# Changing a minibinder against a CATRA-associated small protein

The target is the CATRA-Associated Small Protein domain-containing protein from Allocatelliglobosispora scoriae.

Target sequence: MSMFDLVASTRSTLLDLQDWQLTPEQWTRVDSLLTDLDAALSRSDTQALRSTRILLELCGPVRITRIGTEPTIAAPEHILERTNHLVHSLSLPLPPEQPARQEDNGDAGR

Starting binder: STRPEREMAVFELEMLVFYYREVLKDDEDARRRIREGIAEIKRNIDRLTENEFINKMFDVAEILVDALRAYRKAQ

Predicted complex (target, then binder):
Amino acid sequence: MSMFDLVASTRSTLLDLQDWQLTPEQWTRVDSLLTDLDAALSRSDTQALRSTRILLELCGPVRITRIGTEPTIAAPEHILERTNHLVHSLSLPLPPEQPARQEDNGDAGR
Amino acid sequence: STRPEREMAVFELEMLVFYYREVLKDDEDARRRIREGIAEIKRNIDRLTENEFINKMFDVAEILVDALRAYRKAQ
């Protein structure tokens, strides 16, 4: 999948989530994934962007099973603000991917 | 990741696939591709590099996500 296609798919996912009804715990997980998405975009990390989009889609609502013992809510205001910001970022031309010259494991392998 | 950690991740993916079985019930192609993908991961669970394992796990998850998106649009 090209970076262009991945960006378009990610924008579509972010637009969809603005209509989701999730538990507060699920929104906390979404918020964490939005942070991961920001990081992936800022470093042009295609693999992280792909995996984060997949995880975000899997947070989405499903009406198939006996779910709903907990109350669901619409996206909290801060989530909507973050998604709107990300949607705008994904509508801009992407910067060239930076060269990845270091793959540190966080030890003597520096 | 360790082998037990990889086995737990595969089990969680299998449970996720089961959870979404209604989404997959009329999509034989998705079910077959998911089944084959999981089997390949299990056969190679000790041989895969970390990046290969993660990529194969997300290849399977993406099949499920594509089916899920199509299901939502049909609702």

Every structure and binding effect here is computed rather than measured.

## Design 1: A61F/E62M

Binder A61 grazes target I54, while binder E62 packs against I54 and forms salt bridges with target R50 and R53. What does A61F/E62M do?

Result: It is predicted to destabilize the complex greatly, leaving no reliable pose. Methionine cannot pair with the arginines and phenylalanine may crowd I54, so either could be responsible. The starting binder remains the running best.

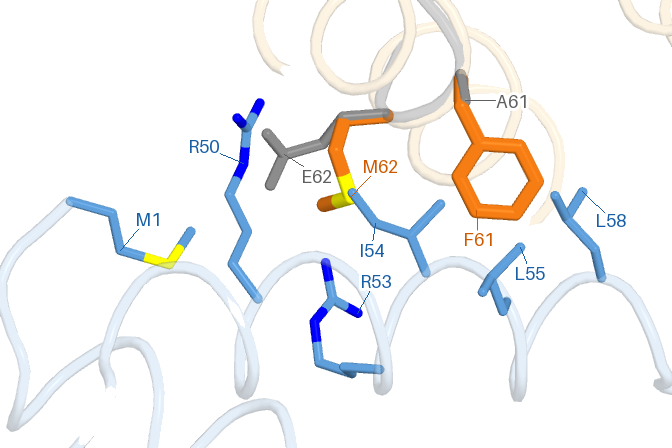
A61F/E62M overlaid on the earlier pose near target R50, R53 and I54, with old side chains gray, new ones orange and target residues blue. Here and below, any dashes link polar atoms that lie close in one sampled model; the discussion ignores those that don't recur across predictions.

## Design 2: N55S/L68Y

Binder N55 hydrogen-bonds to target Q47, and binder L68 brushes target E57 and V62. How does N55S/L68Y fare?

Result: Predicted affinity falls, and the changes are dropped. S55 has no lasting contact and Y68 only skims target E57. The binder shifts, losing contacts that include its Y20 hydrogen bond to the target L58 backbone. The larger ring at 68 may displace it.

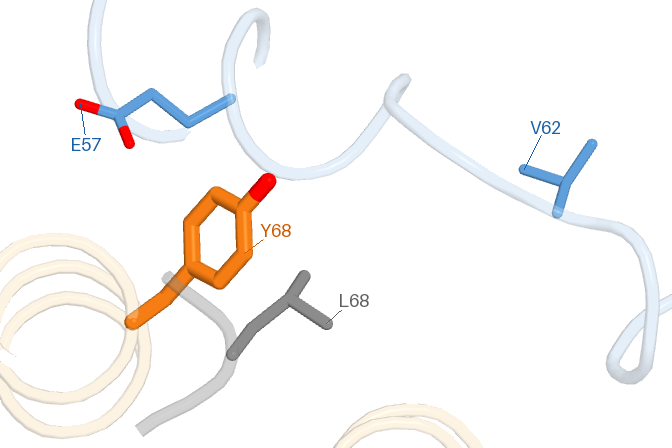
L68Y with target E57 and V62.

## Design 3: L16I/V23R

Binder L16 rests against target L58, while binder V23 has no regular partner. What follows from L16I/V23R?

Result: This design is expected to be a weaker binder and is set aside. I16 meets target V62 instead, and R23 finds no partner. The shifted binder gains salt bridges to target R53 and D16, but these apparently do not offset losing its Y20 hydrogen bond and some packing on target I54 and I64.

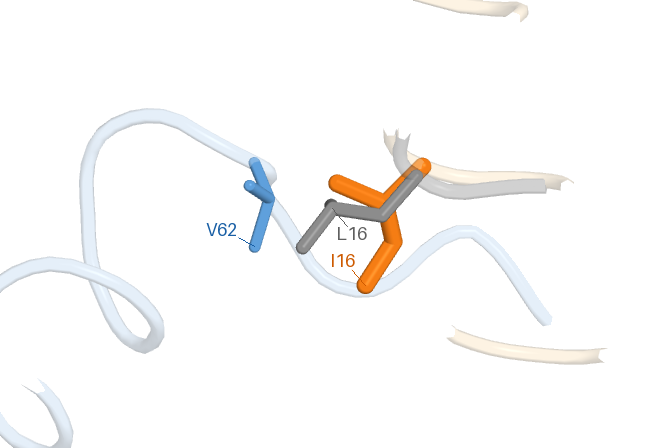
L16I near target V62, with the old binder overlaid on the new pose.

## Design 4: D59G/E62A

Binder D59 pairs with target R50, and binder E62 with both R50 and R53. What is the effect of D59G/E62A?

Result: The pair is predicted to be highly damaging, with no dependable pose, and is discarded. Removing the acids probably leaves the target's arginines unpaired, and glycine may also loosen the binder's third helix.

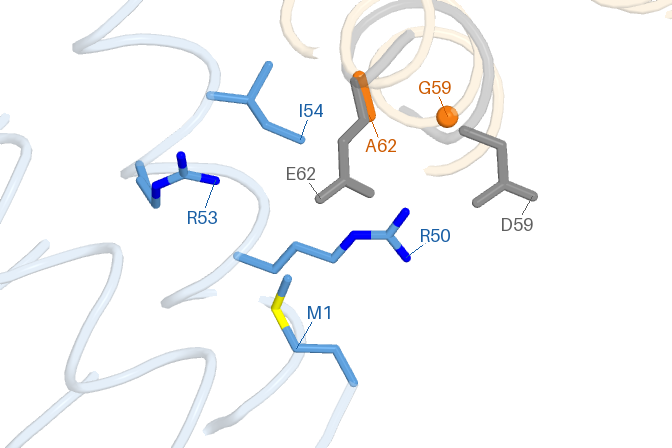
D59G/E62A with target R50, R53 and I54.

## Design 5: R69H/Y71I

Binder R69 hydrogen-bonds to target S12 and forms salt bridges with D16 and E57, though it lies near the like-charged R53. Binder Y71 packs on target I64. How does R69H/Y71I compare?

Result: It is predicted to weaken binding, so the running best stands. H69 packs against and hydrogen-bonds to target E57, I71 loses contact, and binder K73 takes up target D16. A shorter, mostly neutral histidine probably cannot span arginine's partners, though the lost tyrosine packing may matter too.

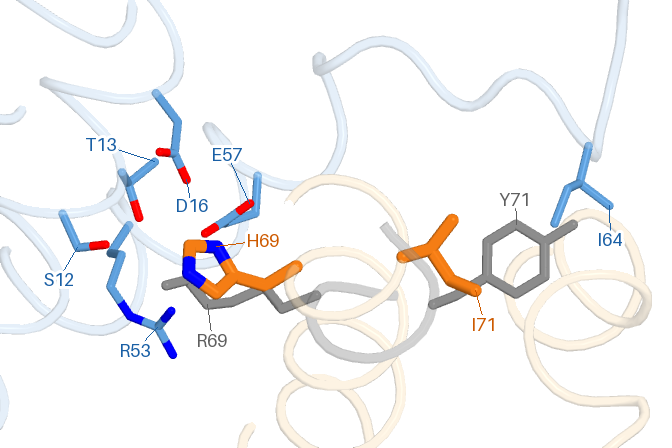
R69H/Y71I with target S12, D16, E57 and I64.

## Design 6: E62Q/L64N

Binder E62 pairs with target R50 and R53, and binder L64 lies against target L58. What happens with E62Q/L64N?

Result: Predicted affinity falls sharply, no convincing pose emerges, and neither change is kept. Glutamine has glutamate's shape without its charge, while asparagine puts a polar group at a hydrophobic contact. Both plausibly contribute.

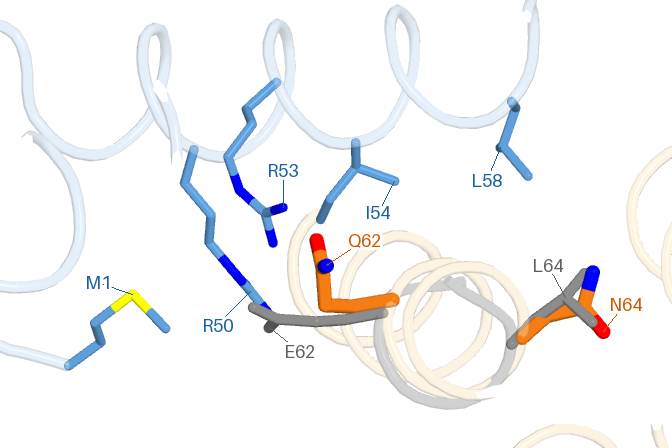
E62Q/L64N overlaid on the earlier pose near target R50, R53 and L58.

## Design 7: E62V/L68Y

Binder E62 meets target R50, R53 and I54, whereas binder L68 just reaches target E57 and V62. What does E62V/L68Y bring?

Result: This pair is predicted to weaken binding severely and is dropped, with its placement unresolved. L68Y did less harm alongside N55S, which points to the uncharged valine, a poor helix former, as the likely extra cost.

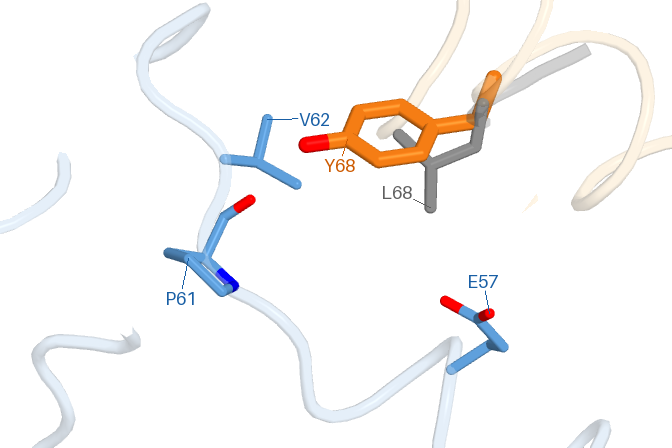
L68Y overlaid on the earlier pose near target E57, P61 and V62.

## Design 8: E62K/L68A

E62K/L68A reverses the binder charge facing target R50 and R53 and trims the leucine that brushes target E57 and V62. How does the complex respond?

Result: The changes are predicted to destabilize it greatly and are not kept. No trustworthy pose remains. Lysine would probably repel the arginines, although the smaller side chain at 68 may share the blame.

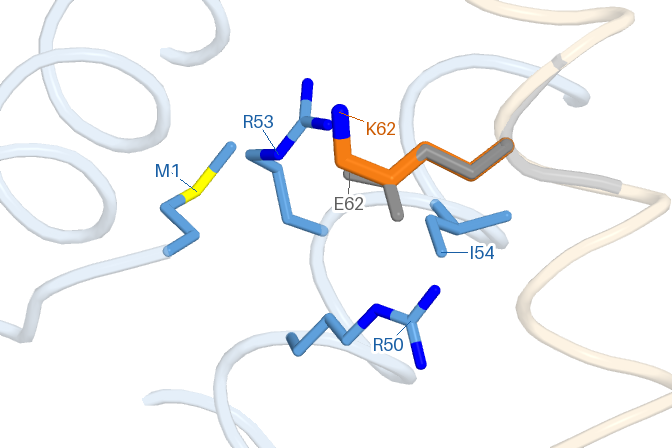
E62K overlaid on the earlier pose near target R50, R53 and I54.

## Design 9: D59E/L68W

Binder D59 forms a salt bridge with target R50, and binder L68 lightly contacts target E57 and V62. What comes of D59E/L68W?

Result: A much weaker binder is expected, so the running best is unchanged. The pose is uncertain even though the negative charge is preserved. The longer acid may be misplaced, or tryptophan may not fit.

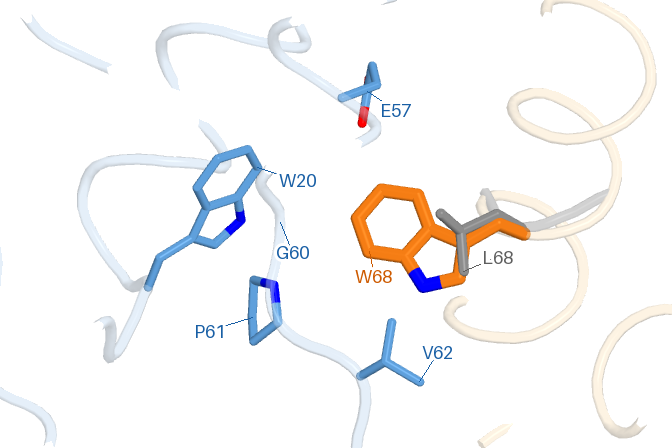
L68W overlaid on the earlier pose near target W20, E57 and V62.

## Design 10: Y20V/V65L

Binder Y20 hydrogen-bonds to the target L58 backbone and packs on V62. Binder V65 nestles among target I54, E57 and L58. What does Y20V/V65L do?

Result: Predicted affinity drops steeply, and the pair is discarded. No reliable pose is found. Valine at 20 lacks tyrosine's reach and hydroxyl, and leucine at 65 may overfill a snug site.

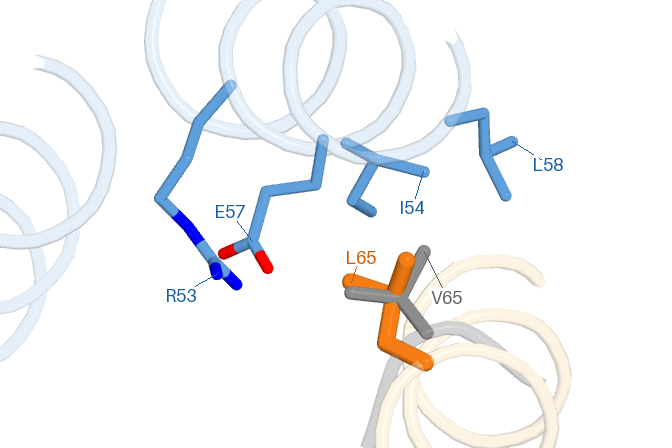
V65L with target I54, E57 and L58.

## Design 11: L13E/N55E

Binder L13 has no lasting target contact, and binder N55 hydrogen-bonds to target Q47. How does L13E/N55E fare?

Result: It is predicted to strengthen binding and becomes the running best. E13 has no partner, and E55 gives up Q47 and only grazes target R50. These contacts do not explain the gain, though extra negative charge near the target's arginines may help.

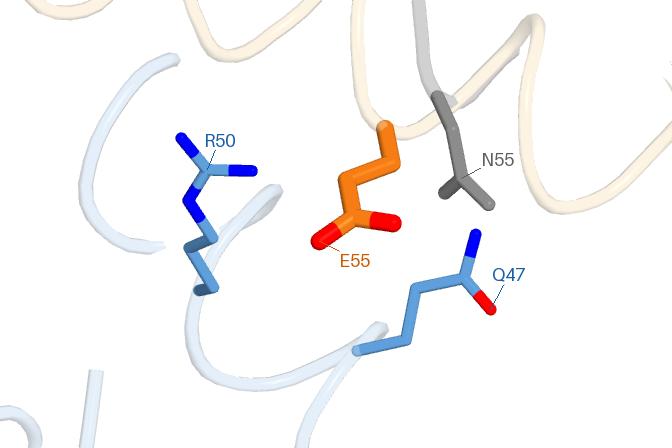
N55E with target Q47 and R50.

## Design 12: Y71W/R72V

In the running best, binder Y71 skims target V62. Binder R72 forms a salt bridge with target E57, hydrogen-bonds to the backbone of E57, G60 and P61, and packs against that loop. What follows from Y71W/R72V?

Result: The pair is predicted to be very damaging and is dropped, with no settled pose. Valine can make none of arginine's polar contacts, a likely cause, though tryptophan's bulk may add to it.

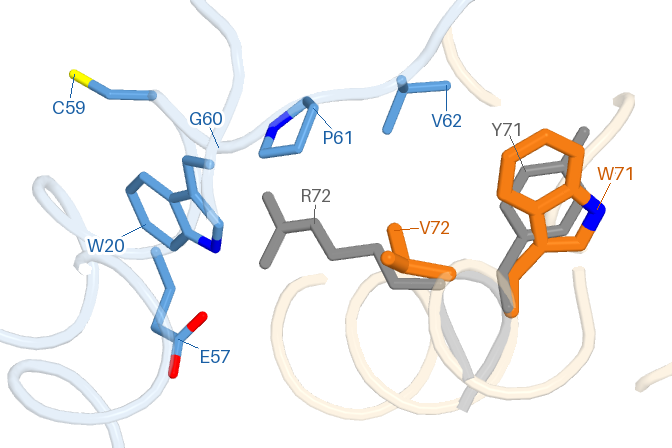
Y71W/R72V overlaid on the earlier pose near target E57, G60, P61 and V62.

## Design 13: Y19N/A61L

Binder Y19 now only brushes target I64, and binder A61 just reaches target I54. What is the effect of Y19N/A61L?

Result: Predicted affinity rises, and this becomes the running best, retaining L13E/N55E. N19 makes no steady contact, while L61 packs against target I54. Fuller hydrophobic coverage is the likeliest reason, although neither change is tested alone.

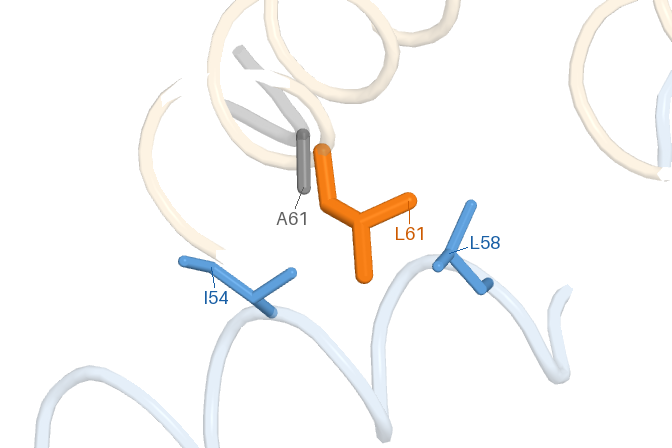
A61L with target I54 and L58.

## Design 14: F58W/D59E

Binder F58 lies across target S51, I54 and L55, and binder D59 pairs with target R50. How does F58W/D59E compare?

Result: It is predicted to weaken binding greatly and is not carried forward. W58 keeps the same partners, but E59 hardly reaches target R50, which pairs with binder E55 instead. Binder Y20 loses its backbone hydrogen bond, and binder Y71 its packing on target V62. The larger ring or longer acid may disturb the fit.

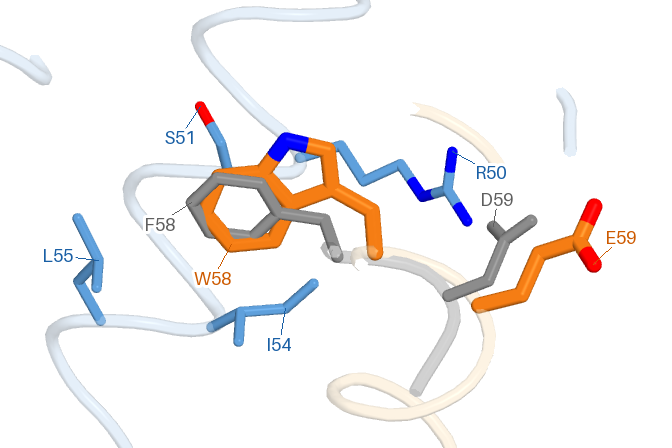
F58W/D59E with target R50, S51, I54 and L55.

## Design 15: Y20W/D59W

Binder Y20 packs on target L58 and V62 and hydrogen-bonds to the L58 backbone, while binder D59 pairs with target R50. What happens with Y20W/D59W?

Result: This design is expected to be a far weaker binder, and the running best stays. Neither tryptophan holds a target contact. The pose moves, bringing binder F18 onto target L58, V62 and R63 as binder L64 and V65 lose packing. Added bulk apparently cannot replace the hydroxyl and the charge.

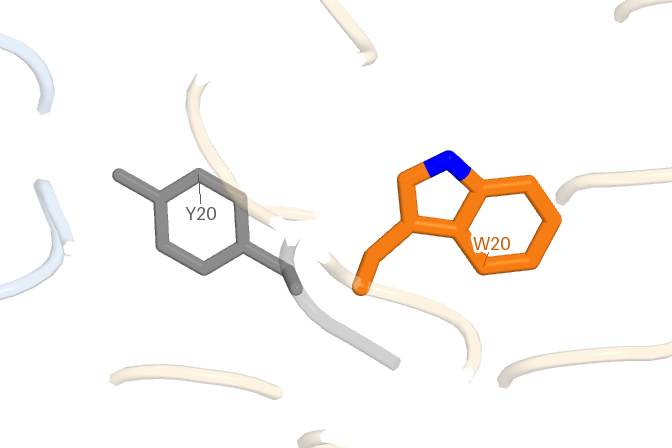
Y20W, with the old binder overlaid on the new pose and no target residue near enough to draw.

## Design 16: D59Q/R69E

Binder D59 pairs with target R50, and binder R69 engages target S12, D16 and E57 while lying close to R53. What does D59Q/R69E do?

Result: It is predicted to destabilize the complex substantially and is dropped. Q59 loses contact, and E69 pairs with target R53 but sits near the like-charged E57. The binder shifts, its E62 losing R53 and its Y20 losing the backbone hydrogen bond. The new salt bridge probably costs more than it returns.

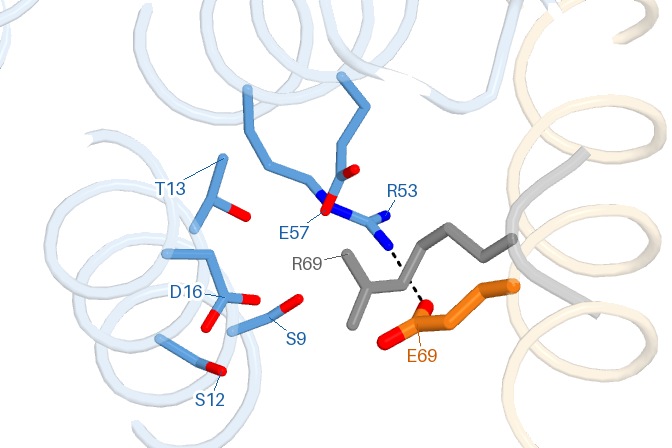
R69E with target S12, D16, R53 and E57.

## The overall best

Design 13 is the overall best, carrying L13E/Y19N/N55E/A61L. It has a confidently modelled interface and is expected to be a much stronger binder than the start.

Final binder: STRPEREMAVFEEEMLVFNYREVLKDDEDARRRIREGIAEIKRNIDRLTENEFIEKMFDVLEILVDALRAYRKAQ

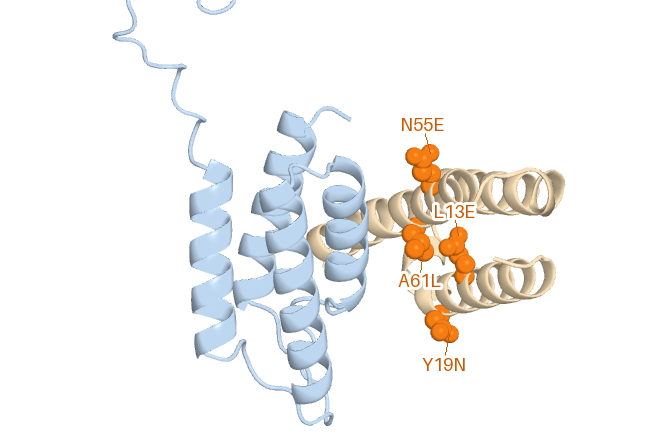
The whole final complex, with the target pale blue, the binder pale orange and side chains that differ from the start as orange spheres.

## What does this target want from a binder?

The predictions favor a helix that covers target I54, L55 and L58 with well-fitted hydrophobic side chains: binder F58, L61, L64 and V65. Leucine in place of alanine at 61 accompanies a gain, whereas designs enlarging 58, 65 or 68 fare worse.

Around that patch, they favor complementary charges. Binder D59 and E62 meet target R50 and R53, while the long, positive R69 and R72 meet target E57, with R69 also reaching S12 and D16. Binder Y20 supplies a ring for target L58 and V62 and a hydroxyl for the L58 backbone. In the final model, binder E22, Y71 and Q75 also engage target R63.

Binder positions 13, 19 and 55 accept polar or acidic replacements. The changes to avoid are neutralizing or reversing the paired charges, lengthening D59 and replacing Y20. Because all changes come in pairs, these preferences are inferred, with the most consistent support for keeping binder D59 and E62.